# Fitting a nanobody to an Ada metal-binding domain

The surface this nanobody covers is a helical patch that mixes arginines with hydrophobic side chains, together with neighboring strands and loops. It belongs to a bacterial Ada DNA repair metal-binding domain-containing protein.

Target: MVTTYLLEGPDGRPYRSSAPGVLGGHRRGRIYGRLDCPAALRAIARGGYVRNRVFFADEATAIAAGYRPCGVCLRHEYSAWKER

Starting nanobody: EVQLLESGGGEVQPGGSLRLSCAASGFTVSDNLMSWYRQAPGKQREWVSTIDSGGTIDYAESVKGRFTISRDNAKNTLYLQMSSLRAEDTAVYYCAKLNLEALGLYVDLDSLFYWGQGTLVTVKP

Numbering is sequential along each chain and follows no antibody scheme. The binder's CDR1, CDR2 and framework meet the helical stretch from target L41 to R46, while CDR3 also reaches target Y5, L35, V50 and F55.

All structures and binding outcomes here are computational estimates, and none has been measured. Each round mutates the reference, the best binder so far, and mutations carry forward only when they improve on it.

## The helical face and its margins

Round 1. Binder F113, in CDR3, rests against target A45. Does the nanobody bind better with F113→Y?

Prediction: No, worse. The tyrosine cannot be placed reliably in the model, so contacts do not explain the cost of its hydroxyl.

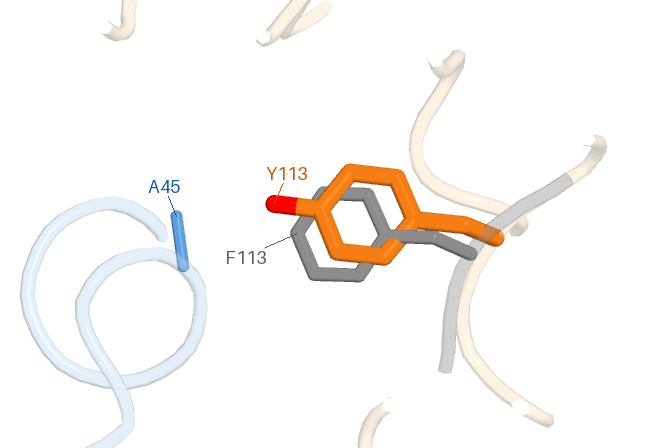
F113→Y beside target A45, with the old side chain gray, the new one orange and target residues blue. Throughout, dashed lines are the polar contacts of just the one model drawn; a bond that most other predictions lack is treated as absent in the text.

Round 2. Binder D58 forms salt bridges with target R42 and R46, and binder V107 grazes target V50. Does the version with D58→E and V107→L have improved binding?

Prediction: Yes, binding improves, and this becomes the reference. E58 keeps the bridges and also lies against target R42, while L107 meets target R53 and F55. Longer side chains may close gaps, though neither mutation can take the credit alone.

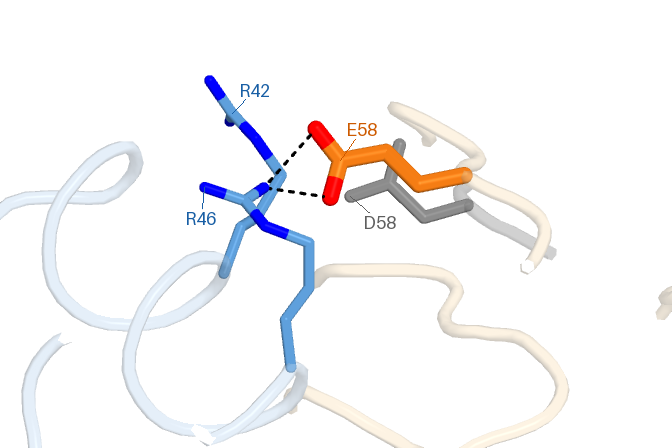
D58→E with target R42 and R46.

Round 3. Binder E58 pairs with the target arginines. Binder L103 nestles against target L35, D36 and L41, and its backbone hydrogen-bonds to target R53. Do E58→D and L103→A make a stronger binder or a weaker one?

Prediction: A weaker one. The salt bridges and backbone bond survive, but both positions lose their packing. Binder L100 picks up target D36 and L41, apparently without making up the loss.

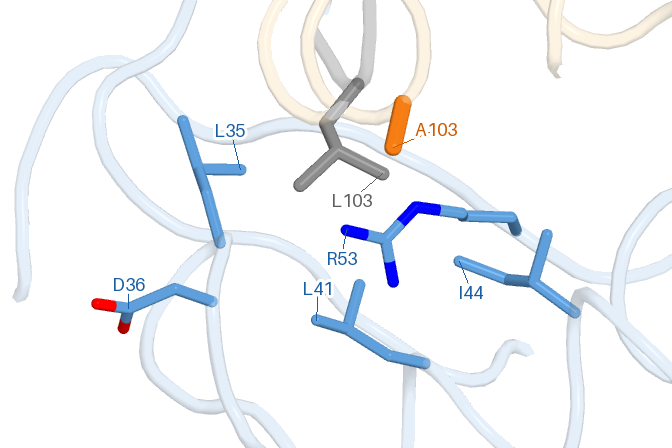
L103→A with target L35, D36, L41, I44 and R53.

Round 4. With L103→Q alone, replacing that same leucine beside target L35, D36 and L41, is binding tightened or loosened?

Prediction: Seemingly neither. Q103 lies instead against target Y5, P20 and F55 and hydrogen-bonds to the backbone of target G21, while binder L100 covers target L41. The new contacts plausibly offset the old.

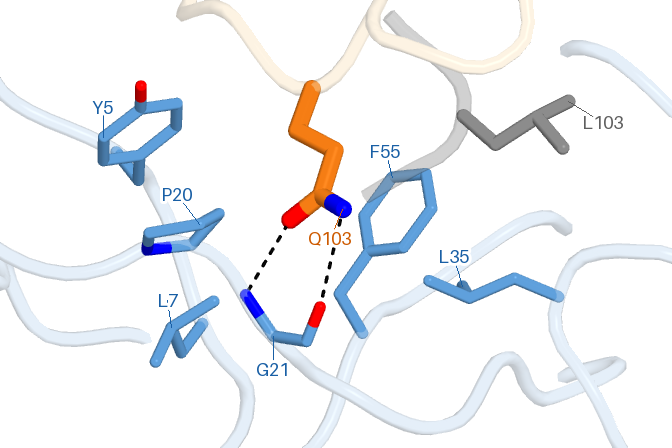
L103→Q, with the old binder overlaid on the new pose, near target Y5, P20, G21 and F55.

Round 5. Binder T56 and E58 both lean on target R42. Would a variant with T56→S and E58→D bind better or worse?

Prediction: Far worse than the reference. The salt bridges persist, but neither shorter side chain fits closely against R42. Binder L103 loses target D36 and its bond to target R53, although binder T50 gains target A45. Charge pairing alone may be insufficient around R42.

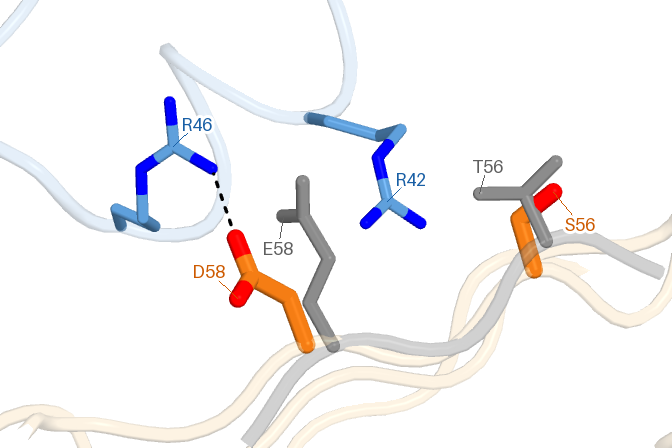
T56→S and E58→D with target R42 and R46.

## Around target F55 and R42

Round 6. In the reference, binder Y106 only brushes target R53 and F55. Does the nanobody bind better with Y106→W?

Prediction: No, about the same. Tryptophan settles against target F55, but extra aromatic contact here seems to bring little net benefit.

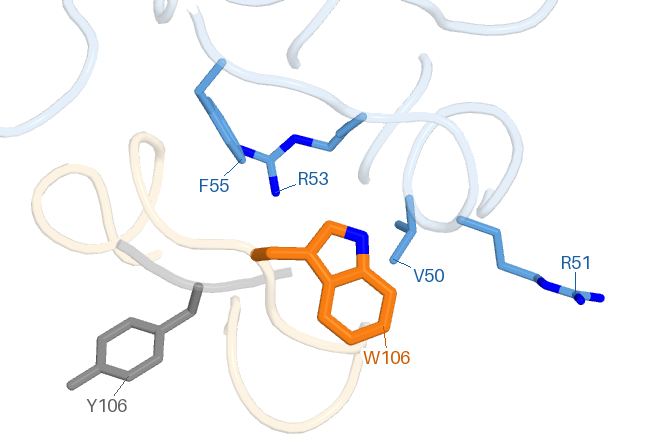
Y106→W with target V50, R51, R53 and F55.

Round 7. Binder D52 sits against target R42 and forms a salt bridge with it. Does the D52→Y version improve on the reference?

Prediction: No, binding declines sharply. The tyrosine's placement is uncertain. A likely cause is that a bulky, neutral ring cannot replace a compact acid beside the arginine.

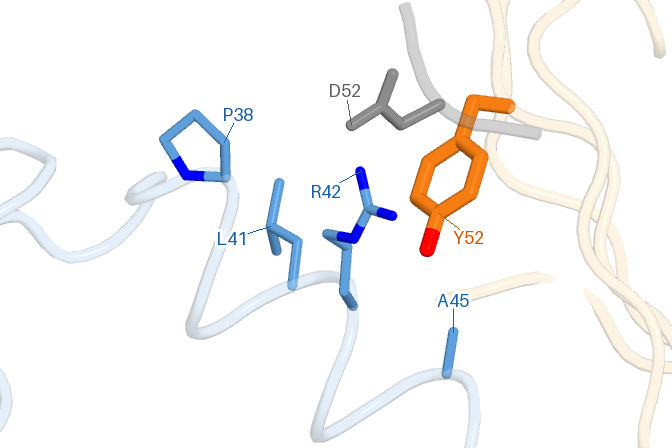
D52→Y with target P38, L41, R42 and A45.

Round 8. Binder Y106 still skims target R53 and F55. Which better describes the Y106→D variant, a stronger binder or a weaker one?

Prediction: A stronger binder, and the new reference. D106 makes only light contact with target L6 and F55, which does not explain the gain. A small, easily hydrated side chain may suit this position better than either aromatic.

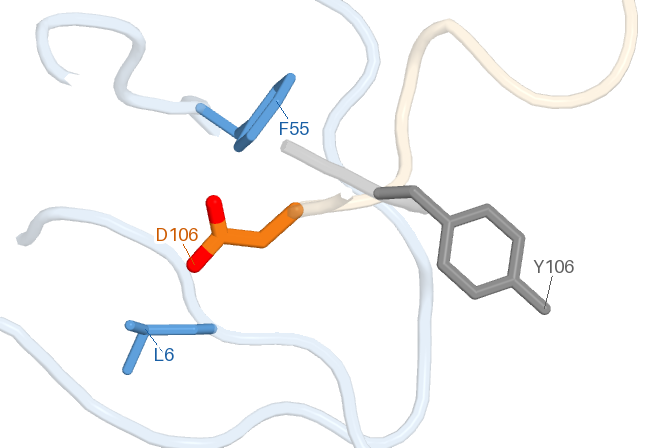
Y106→D with target L6 and F55.

## CDR3 along the strands and loops

Round 9. Binder L107 now grazes target V50 and R53, while binder L112 presses on V50. With L107→D and L112→I, is binding tightened or loosened?

Prediction: Greatly loosened, by the look of it. D107 lies against target V50, and I112 only skims target I44 and V50. Binder L103 loses its packing, though binder L100 gains target L41. A charge against valine, the altered branching at 112, or both may unsettle the loop.

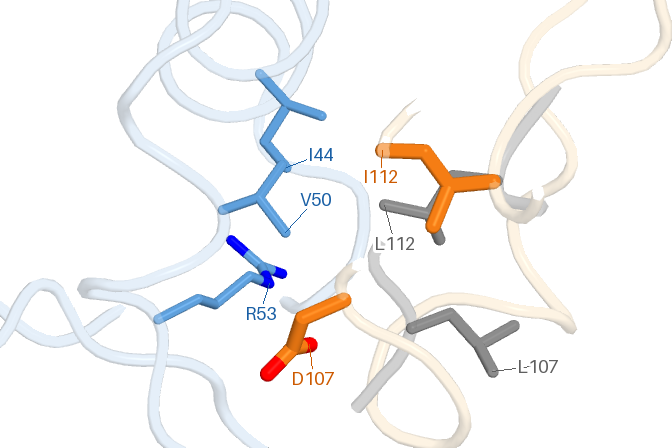
L107→D and L112→I with target I44, V50 and R53.

Round 10. Binder G104 makes faint contact with target L35, R53 and F55. Would the G104→I variant bind better or worse?

Prediction: Worse than the reference. I104 fits against target Y5, P20 and L35, binder L100 reaches target L41, and the backbone of binder L107 bonds to target R53. Yet binder L103 loses target L35, D36 and L41, suggesting that the large newcomer displaces its neighbor.

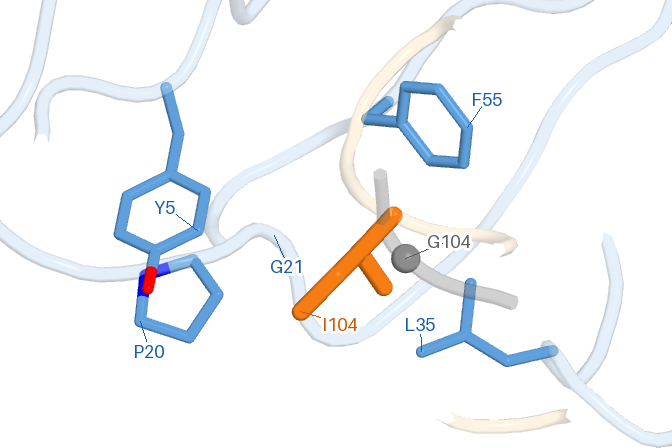
G104→I with target Y5, P20, G21, L35 and F55.

Round 11. Binder L105 lies against target Y5. Does the nanobody bind better with L105→I?

Prediction: No, worse. The Y5 packing disappears, although the backbones of binder I105 and L107 now hydrogen-bond to target R53. Isoleucine branches closer to the backbone and probably fits the target tyrosine less well.

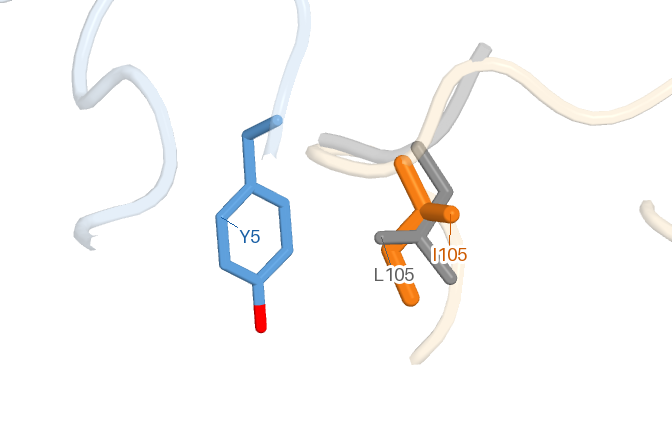
L105→I with target Y5.

## Around target L41 and Y5

Round 12. Binder L33, in CDR1, spans target L41 and R42. Does the L33→I version have improved binding?

Prediction: No, binding declines steeply. I33 retains only L41, binder E58 loses its bridge to R42, and binder W47 leaves target A45. New hydrogen bonds from binder S35 and Y37 to the target backbone, and contact between binder L98 and target I44, do not compensate. The changed branching seems to shift how the nanobody sits on the helix.

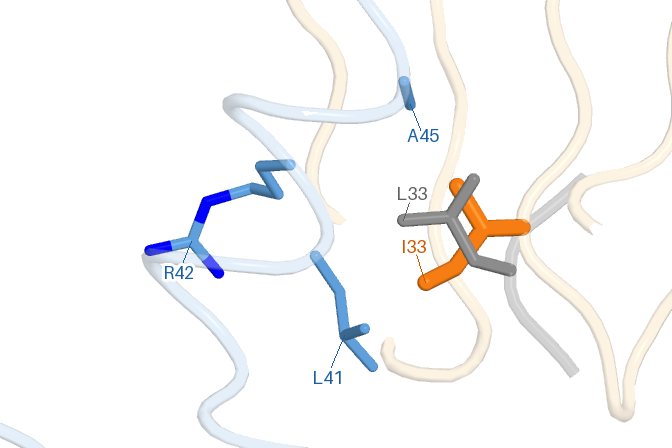
L33→I with target L41, R42 and A45.

Round 13. Binder G104 lies just within reach of target L35, R53 and F55. Is the G104→A variant a stronger binder or a weaker one?

Prediction: A stronger binder, which becomes the reference. A104 lightly touches target Y5, P20, G21, L35 and F55, and binder L103 keeps its contacts. A methyl group may fill a little space or steady the loop without the crowding inferred for isoleucine.

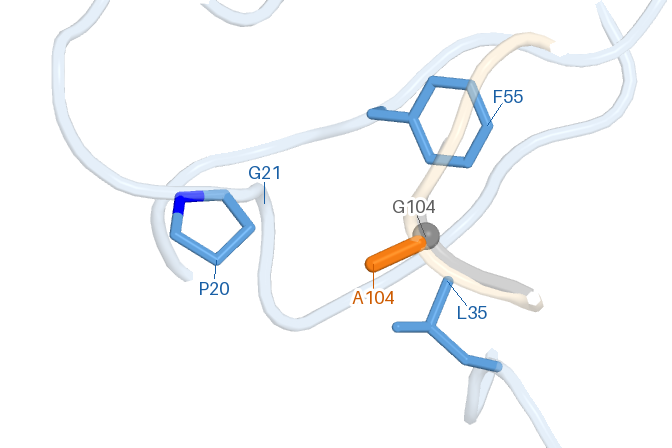
G104→A with target P20, G21, L35 and F55.

Round 14. Binder L100 brushes target L41, and binder L105 rests on target Y5. With L100→P and L105→E, is binding tightened or loosened?

Prediction: Loosened, by the look of it. P100 makes no lasting target contact, while E105 keeps Y5 and adds a backbone hydrogen bond to target R53. Proline may constrain the loop, or glutamate may be costly to shield from water, but this pair cannot separate the two.

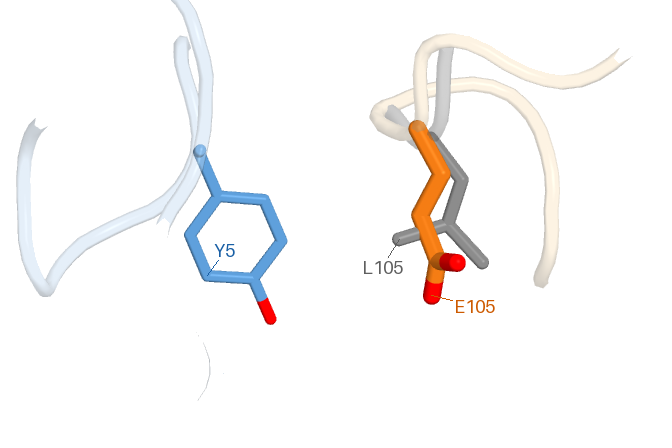
L105→E with target Y5.

## CDR2 and the later part of CDR3

Round 15. Binder G54 has no consistent contact with the target. Would the G54→S variant bind better or worse?

Prediction: Neither; about the same. Serine also stays clear of the target, so its hydroxyl presumably has nothing there to engage.

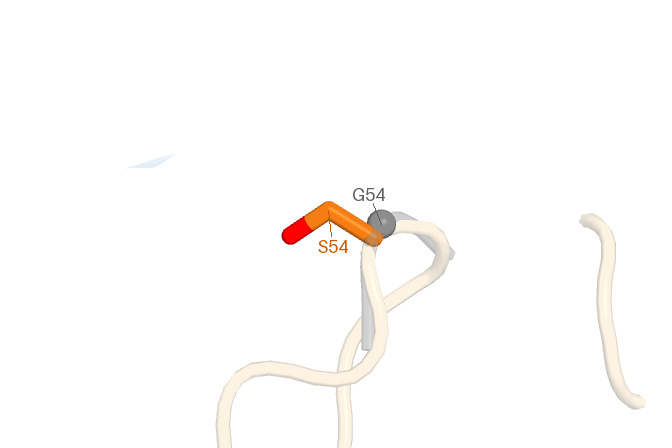
G54→S, with no target residue near enough to draw.

Round 16. Binder E58 bridges to target R42 and R46, and binder A104 grazes the patch around target P20 and L35. Does the nanobody bind better with E58→L and A104→G?

Prediction: No, worse. L58 still lies against R42 but cannot form salt bridges, and G104 keeps only faint contact with target L35 and F55. Glycine undoes an earlier gain, so the separate cost of losing the charge is unknown.

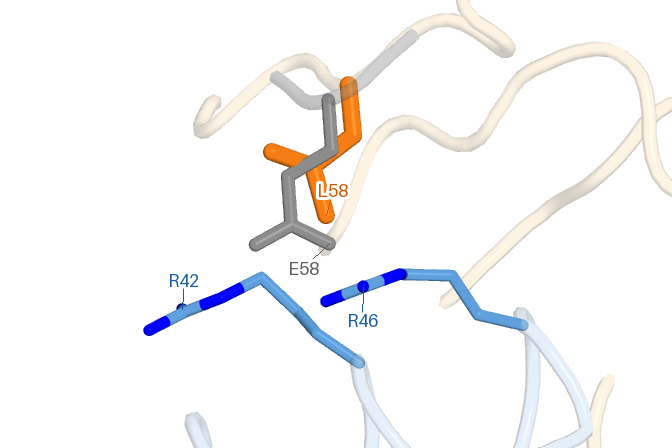
E58→L with target R42 and R46.

Round 17. Binder D110 makes no sustained target contact. Does the D110→S version improve on the reference?

Prediction: No, binding is on a par. S110 likewise finds no target partner, suggesting that this charge matters little to the interface.

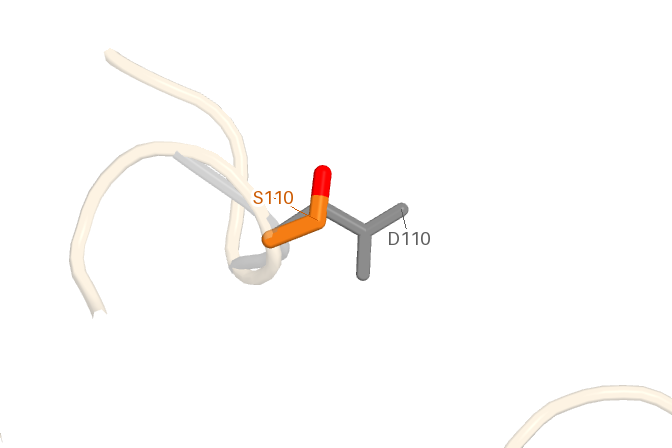
D110→S, with no target residue close enough to show.

Round 18. Binder L107 lightly contacts target V50 and R53. Which better describes the L107→I variant, a stronger binder or a weaker one?

Prediction: A weaker one. I107 makes a backbone hydrogen bond to target R53, so the contacts give no clear cause. Branching near the backbone may favor a less suitable loop shape.

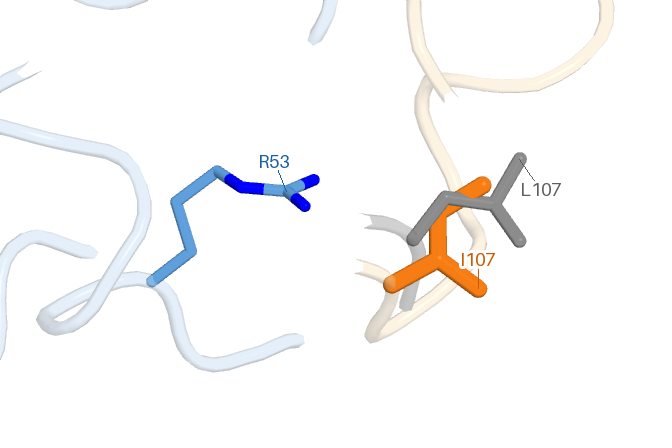
L107→I with target R53.

## The whole interface

The best design is the reference from round 13, carrying D58→E, G104→A, Y106→D and V107→L. It is predicted to bind far better than the starting nanobody, with moderate confidence in the modelled interface.

Final nanobody: EVQLLESGGGEVQPGGSLRLSCAASGFTVSDNLMSWYRQAPGKQREWVSTIDSGGTIEYAESVKGRFTISRDNAKNTLYLQMSSLRAEDTAVYYCAKLNLEALALDLDLDSLFYWGQGTLVTVKP

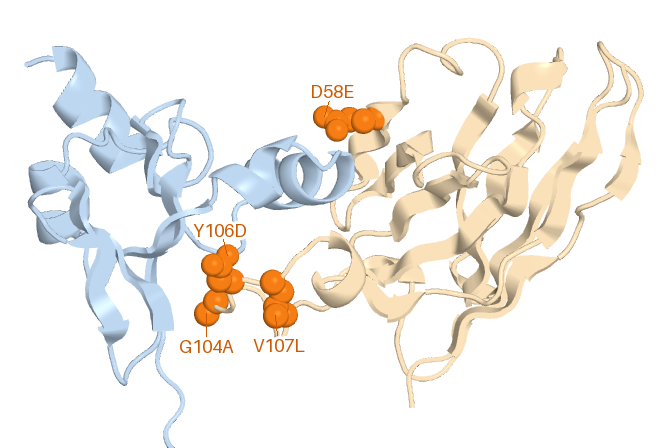
The final complex, with the target pale blue, the binder pale orange and side chains that differ from the start as orange spheres.

The predictions favor a binder that surrounds target R42 with both negative charge and close packing. Binder D52 and E58 supply the acids, with E58 also reaching target R46, while binder L33 and T56 fit alongside. In the binder framework, W47 rests on target A45 and R46 and Y37 hydrogen-bonds to the A45 backbone, though neither is tested by mutation.

In CDR3, the favored design sets leucines against hydrophobic target residues: binder L98 on target L41, L103 on target L35 and L41, L105 on target Y5 and L112 on target V50. Glutamine is tolerated at 103 through different contacts. The predictions also prefer a small alanine at 104, aspartate over an aromatic at 106, which rests against target F55 in the final model, and phenylalanine over tyrosine at 113.

They argue against an aromatic in place of binder D52, shortening positions 56 and 58 together, and a bulky branched residue at 104. Even swapping leucine for isoleucine weakens predicted binding at 33, 105 and 107, so this target appears to demand the right side-chain shape as well as hydrophobicity.